# Editing a minibinder against a CopG ribbon-helix-helix protein

Target, a ribbon-helix-helix protein CopG domain-containing protein: MGTLNVRTDQAMETALAKLTEGTGRTRSDAVRYAVLRTYKELLLEQATADAERLAADPDDQAEMLAIQRFMGVA

Starting binder: MDKKTLIIILKYLGRLSGNTELIEKFIKKVENGEFTYKDREIPYRLAKQVLRYYKQNDSIKDSERRKDAISLLERFLEFLELEREQ

Predicted complex (target, then binder):
């Protein structure tokens, strides 16, 4: 937990106004949402890249079967 | 959140678990905008089970494959934890 101090410019002030206008949300809420949304998108993008590398690995099919056996499915 | 990205990860989990029918049910919910907090629990538990496999078998792997799989699962689990808190 902490405080964040951010220098803004006109573009950021315009966006903050749009994100809070008529909603009852604070500027702090808008910043928190934007940061967390951006980080969640980054996590998914990185996980997708990992999944694509795994699928391209020649050992993927054999590992898949080993995992299924470990979990008691196959 | 990007629906395509989440669907790719869910398809990967379905392949890993051998339970593609269950995972396809969640994929349909994502496509329809119906995926909710309650829907995240089963993918969460499945991801943790697969992660346990990779961590229990670390003695035979320094492979990049094992590292990529652990990275995938840990990032997905962190994403789901952040969604739970929202």
């Amino acid at each position: 937990m902490g405080t964040l101090n951010v220098r803004t410019d006109q573009a950021m002030e315009t966006a903050l106004a749009k994100l809070t206008e008529g909603t009852g949300r604070t500027r702090s809420d808008a910043v928190r949402y934007a940061v967390l949304r951006t980080y969640k998108e980054l996590l998914l993008e990185q996980a997708t890249a990992d999944a694509e590398r795994l699928a391209a690995d020649p050992d993927d099919q054999a590992e898949m079967l080993a995992i299924q056996r470990f979990m008691g499915v196959a | 959140m990007d629906k395509k990205t989440l669907i790719i990860i869910l398809k990967y989990l379905g392949r890993l678990s051998g339970n593609t029918e269950l995972i396809e049910k969640f994929i349909k919910k994502v496509e329809n905008g119906e995926f909710t907090y309650k829907d995240r629990e089963i993918p969460y538990r499945l991801a943790k089970q697969v992660l346990r496999y990779y961590k229990q078998n670390d003695s035979i792997k320094d492979s990049e494959r094992r590292k990529d799989a652990i990275s995938l699962l840990e990032r997905f689990l962190e994403f789901l934890e952040l969604e739970r808190e929202q």

The site is a largely helical stretch of the target. Nonpolar patches around Leu43, Leu44 and Ala47 and around Met64, Ile67, Phe70 and Met71 flank the acidic Asp50, Asp60 and Glu63. The binder meets it mainly through helices 1, 3 and 4. All structures and outcomes here are computed predictions, untested by experiment.

## Mutant 1

Problem: Binder Arg65 forms salt bridges with target Asp60 and Glu63, and binder Glu78 hydrogen-bonds to target Tyr39. What does R65K/E78D do?

Solution: Predicted affinity decreases, and no reliable binding pose emerges. Both charges survive, so side-chain reach or shape may matter, though neither edit is isolated.

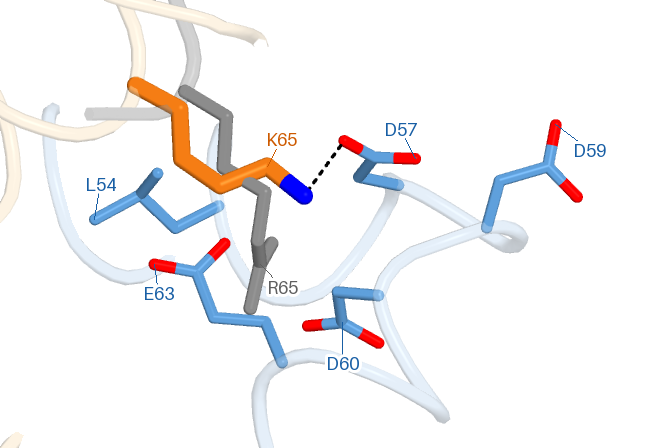
R65K, old side chain gray and new orange, with target Leu54, Asp60 and Glu63 in blue. Here and below, any dashes link polar atoms that lie close in one sampled model; the discussion ignores those that don't recur across predictions.

## Mutant 2

Problem: Leu46, in binder helix 3, grazes target Met71. Does L46I matter?

Solution: Predicted affinity is essentially unchanged, and the edit is dropped. Isoleucine also just brushes Met71, suggesting a peripheral position.

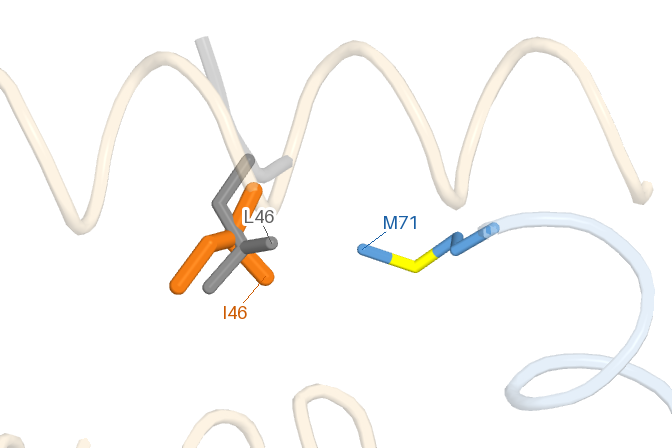
L46I beside target Met71.

## Mutant 3

Problem: Arg75, in binder helix 4, touches target Leu43, Gln46 and Ala47 and pairs with Asp50. How does R75E fare?

Solution: It comes out far behind in the prediction, with no dependable pose. A negative charge here probably repels Asp50.

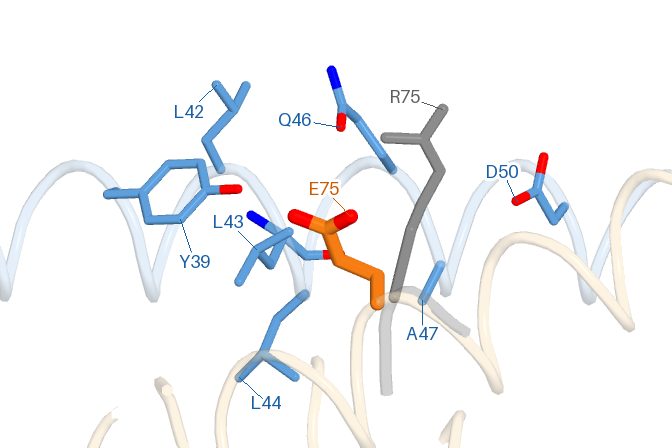
R75E overlaid on the earlier pose, near target Leu43, Gln46 and Asp50.

## Mutant 4

Problem: Binder Met1 and Phe79 both rest on target Leu44, the phenylalanine also reaching Lys40 and Leu43. What follows from M1F/F79H?

Solution: The pair is predicted to weaken binding greatly, leaving the complex uncertain. Histidine may be too polar for these leucines, although M1F could contribute.

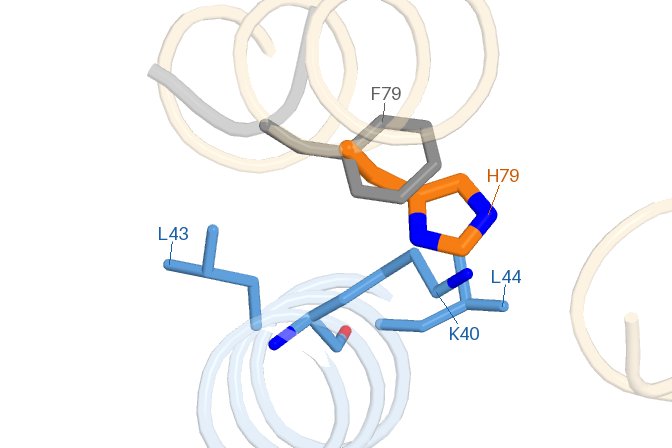
F79H with target Lys40, Leu43 and Leu44.

## Mutant 5

Problem: Binder Leu16 touches target Met64, and binder Leu72 covers target Ala47, Asp50 and Ala51. Binder Glu83 pairs with target Lys40, which binder Gln86 skims. What about L16I/L72E/E83A/Q86N?

Solution: Predicted affinity decreases sharply, and the pose is unreliable. Burying glutamate beside Asp50 is one plausible cause, and losing the Lys40 salt bridge another.

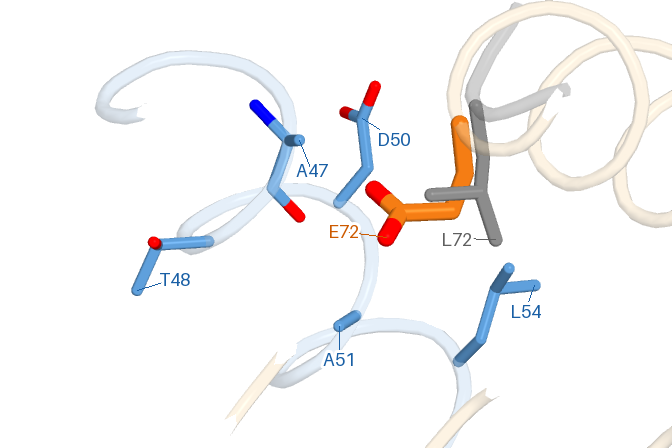
L72E with target Ala47, Asp50 and Ala51.

## Mutant 6

Problem: Binder Tyr53 and Tyr54 lie against target Glu63 and Ile67, the former also meeting Ala66 and Phe70. How does Y53I/Y54K compare?

Solution: It comes out behind in the prediction, without a trustworthy pose. Removing both rings may leave Ile67 poorly covered.

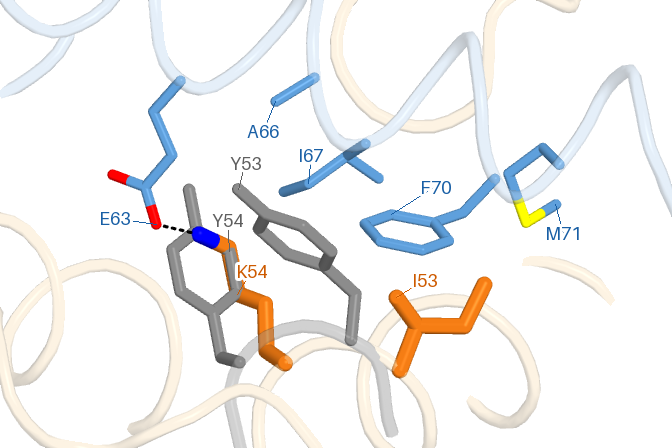
Y53I/Y54K facing target Glu63, Ile67 and Phe70.

## Mutant 7

Problem: In binder helix 4, Leu72 sits on target Ala47, Asp50 and Ala51, and Phe79 on target Lys40, Leu43 and Leu44. What does L72I/F79L do?

Solution: Predicted affinity decreases steeply, with no settled pose. Both replacements are nonpolar, so shape or size probably matters at one position or both.

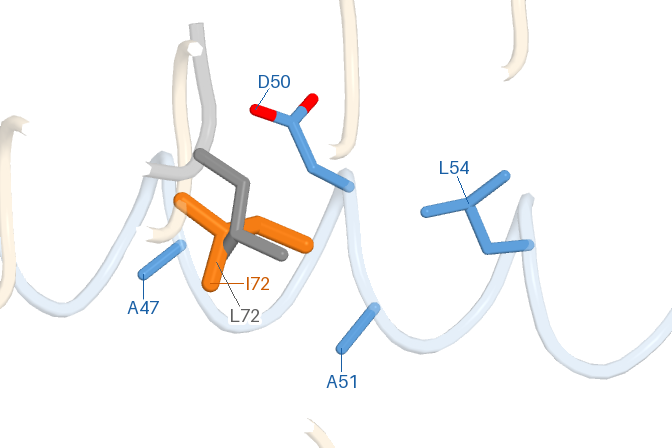
L72I near target Ala47, Asp50 and Ala51.

## Mutant 8

Problem: Binder Ile9 contacts target Leu44 and Ala47, and binder Ala69 contacts target Leu54. How does I9M/A69L fare?

Solution: It is predicted to weaken binding considerably. The new contacts are uncertain, but longer side chains may crowd a close fit.

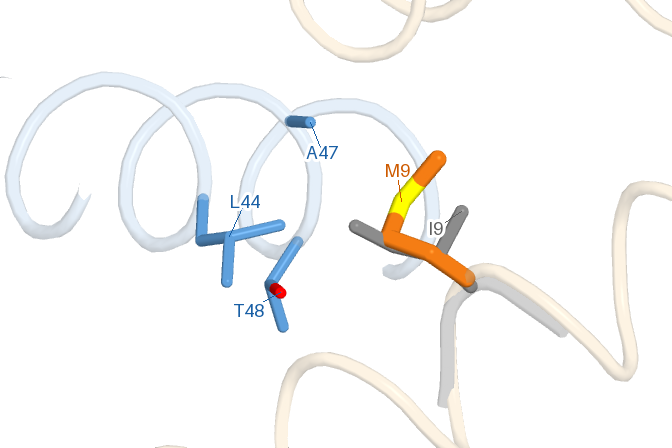
I9M with target Leu44, Ala47 and Thr48.

## Mutant 9

Problem: Binder Arg15 pairs with target Asp60, while binder Glu78 meets target Tyr39 and Leu43. What happens with R15L/E78P?

Solution: The prediction puts it far behind and cannot place the binder reliably. Leucine cannot keep the salt bridge, and proline may distort helix 4.

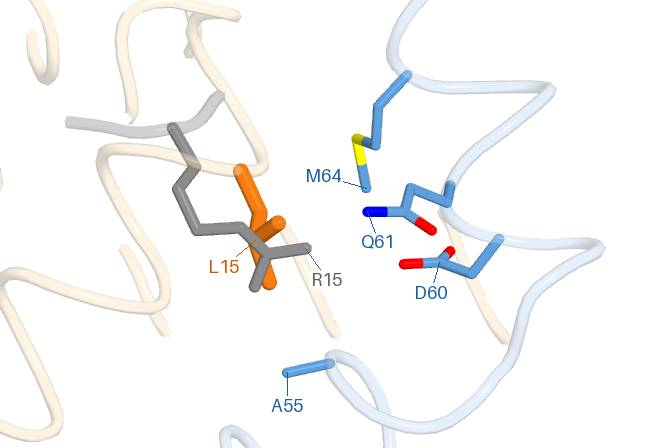
R15L near target Asp60 and Met64.

## Mutant 10

Problem: Binder Met1, Gln56, Arg65 and Glu78 have contacts including target Leu44, Phe70, Asp60 and Tyr39, respectively. What does M1D/Q56L/R65E/E78I do?

Solution: Predicted affinity decreases, and the pose is in doubt. New acids beside Leu44 and Asp60 could be responsible, as could losing the hydrogen bond to Tyr39.

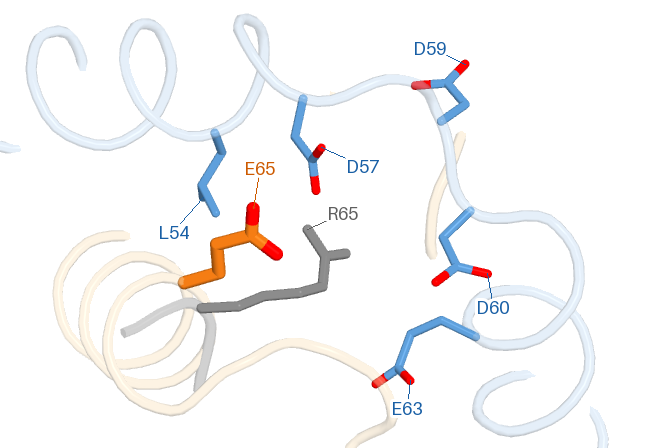
R65E among target Asp57, Asp59, Asp60 and Glu63.

## Mutant 11

Problem: Binder Tyr53 hydrogen-bonds to target Glu63 and lies across Ala66, Ile67 and Phe70. What about Y53H?

Solution: Predicted affinity holds about level, and tyrosine stays. Histidine keeps only the Phe70 contact, so the contacts alone do not explain this tolerance.

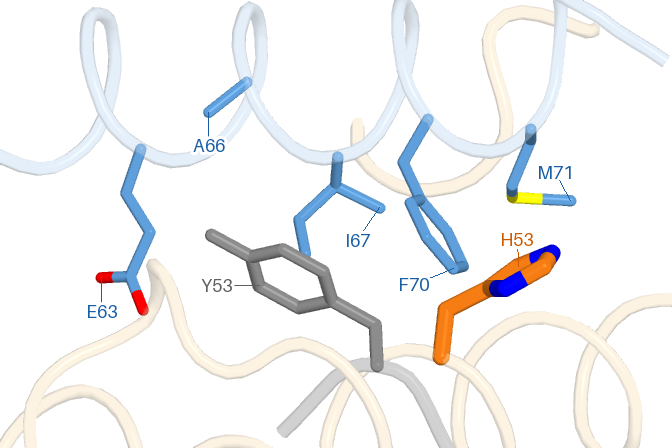
Y53H with target Glu63, Ile67 and Phe70.

## Mutant 12

Problem: Binder Arg65, in helix 4, bridges target Asp60 and Glu63 and hydrogen-bonds to the Leu54 backbone. How does R65S compare?

Solution: Predicted affinity increases, making this the best design so far. Serine only grazes target Leu54 and Asp57, but binder Ser59 now hydrogen-bonds to Glu63, binder Tyr12 reaches Asp60, and binder Thr5 gains a backbone hydrogen bond with target Thr48. A small residue may let the surrounding interface settle better.

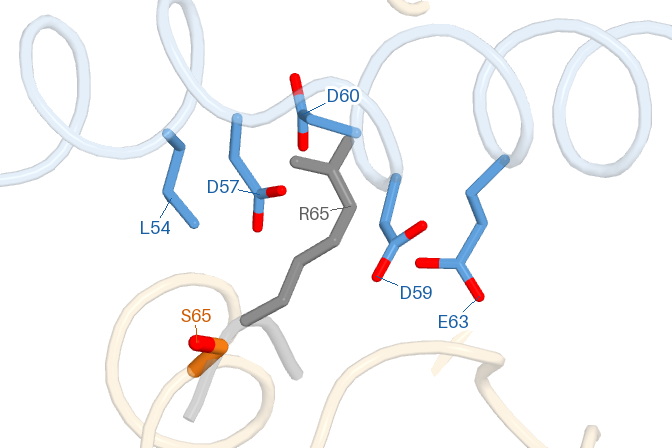
R65S with target Leu54, Asp57, Asp60 and Glu63.

## Mutant 13

Problem: Binder loop residue Asn19 skims target Val73, while binder Arg75 contacts target Leu43 and Gln46 and pairs with Asp50. What does adding N19Y/R75N do?

Solution: The mutant comes out far ahead in the prediction, and both edits are kept. Tyr19 lies against target Met71 and Val73 and hydrogen-bonds to the Met71 backbone. Asn75 retains only Leu43, and binder Arg66 gains a salt bridge to target Glu63. The ring plausibly extends the nonpolar interface, though neither edit is tested alone.

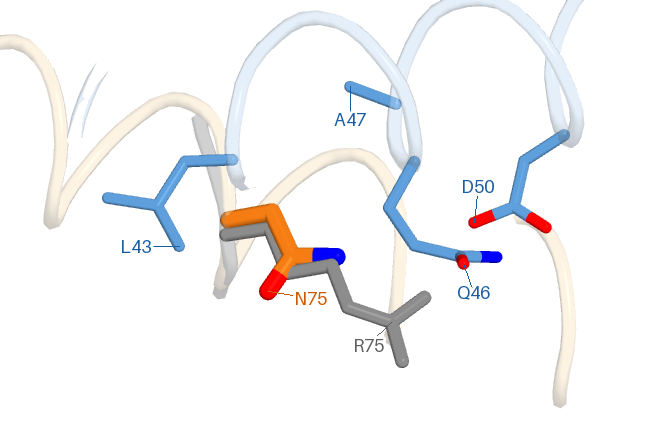
R75N beside target Leu43, Gln46 and Asp50.

## Mutant 14

Problem: Binder Ile9 touches target Leu44 and Ala47, and binder Leu16 target Met64 and Ile67. Binder Arg66 pairs with target Glu63, which binder Ile60 brushes. What about I9K/L16H/I60V/R66E?

Solution: Predicted affinity decreases greatly, with no credible pose. Polar groups on nonpolar patches and an acid facing Glu63 are all possible causes.

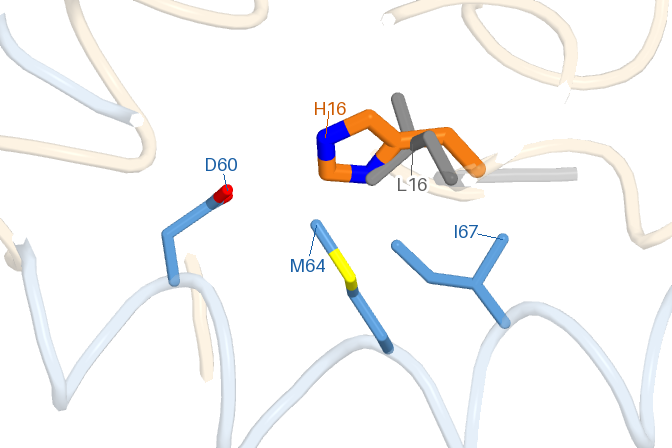
L16H overlaid on the earlier pose, near target Asp60, Met64 and Ile67.

## Mutant 15

Problem: Binder Asp68 pairs with target Arg53, touches Leu54 and sits near the like-charged Asp50. Does D68A matter?

Solution: The prediction is about even, and the edit is set aside. Alanine still touches Leu54, and reduced repulsion may offset the lost salt bridge.

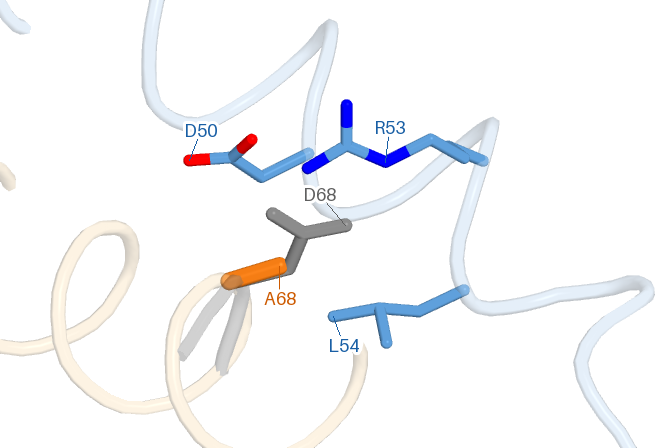
D68A with target Asp50, Arg53 and Leu54.

## Mutant 16

Problem: Arg52, in binder helix 3, leans on target Phe70. What does R52S do?

Solution: Predicted affinity hardly moves, so arginine stays. Serine scarcely reaches Phe70, suggesting that this contact contributes little.

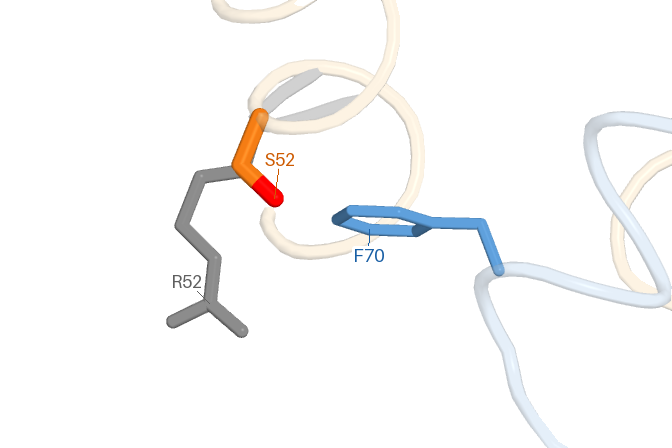
R52S beside target Phe70.

## Mutant 17

Problem: In binder helix 1, Asp2 has no steady partner, Thr5 now grazes target Leu44 and Thr48, and Leu16 touches target Met64 and Ile67. Binder Asp68 pairs with target Arg53. How does D2S/T5H/L16A/D68A fare?

Solution: It is predicted to strengthen binding and becomes the best design so far. His5 nestles against target Leu44, Glu45 and Thr48, with a backbone hydrogen bond to Thr48. Ser2 brushes Leu44, Ala16 keeps Met64, and Ala68 meets target Asp50 and Leu54. Binder Tyr19 loses its hydrogen bond. Histidine's added packing may help, but credit cannot be assigned to one edit.

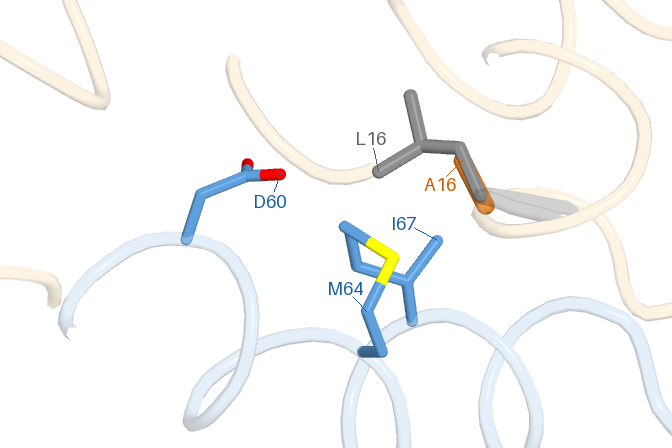
L16A near target Asp60, Met64 and Ile67.

## Mutant 18

Problem: Binder Arg52 still rests on target Phe70. What does R52S do in this changed background?

Solution: Predicted affinity again stays about the same, and the edit is dropped. The contact fades with serine and appears dispensable.

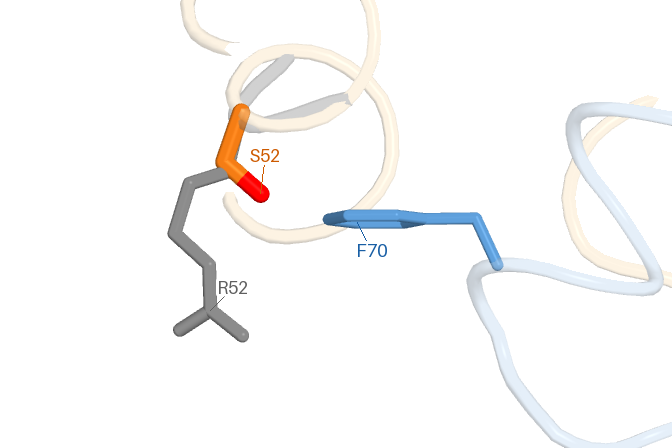
R52S with target Phe70.

## What this target wants

The best design overall carries D2S/T5H/L16A/N19Y/R65S/D68A/R75N and comes out far ahead of the start in the prediction, with a confidently modelled interface.

Final binder: MSKKHLIIILKYLGRASGYTELIEKFIKKVENGEFTYKDREIPYRLAKQVLRYYKQNDSIKDSESRKAAISLLENFLEFLELEREQ

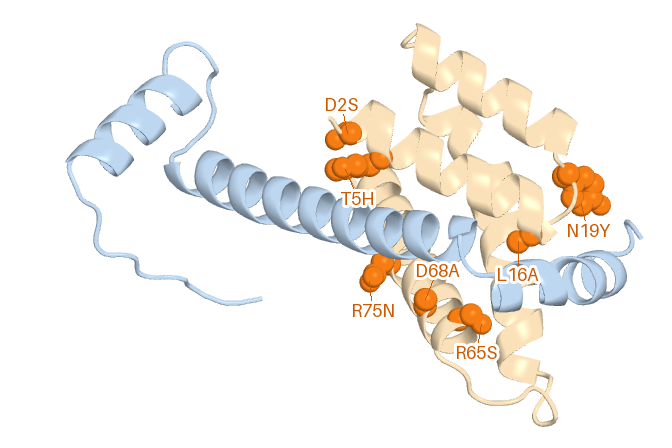
The final complex, target pale blue and binder pale orange, with edited side chains as orange spheres.

The predictions favor well-fitted nonpolar side chains at binder Ile9, Leu72 and Phe79, facing the target from Leu43 to Ala51. Binder Val50, Tyr53, Tyr54 and Tyr19 cover the stretch from target Ile67 to Val73, with histidine tolerated at 53. Binder Arg15, Glu78 and Glu83 supply polar partners for target Asp60, Tyr39 and Lys40. Most of this evidence comes from combined edits, so individual roles remain inferences.

The predictions also favor small serine over arginine at binder position 65 and, in combination with other edits, histidine at 5, alanine at 16 and 68, and neutral asparagine at 75. Not every salt bridge needs preserving. They argue against glutamate at 75 near target Asp50 and, less directly, against charges or altered shapes at 9, 72 and 79, proline in helix 4, and removing both rings at 53 and 54.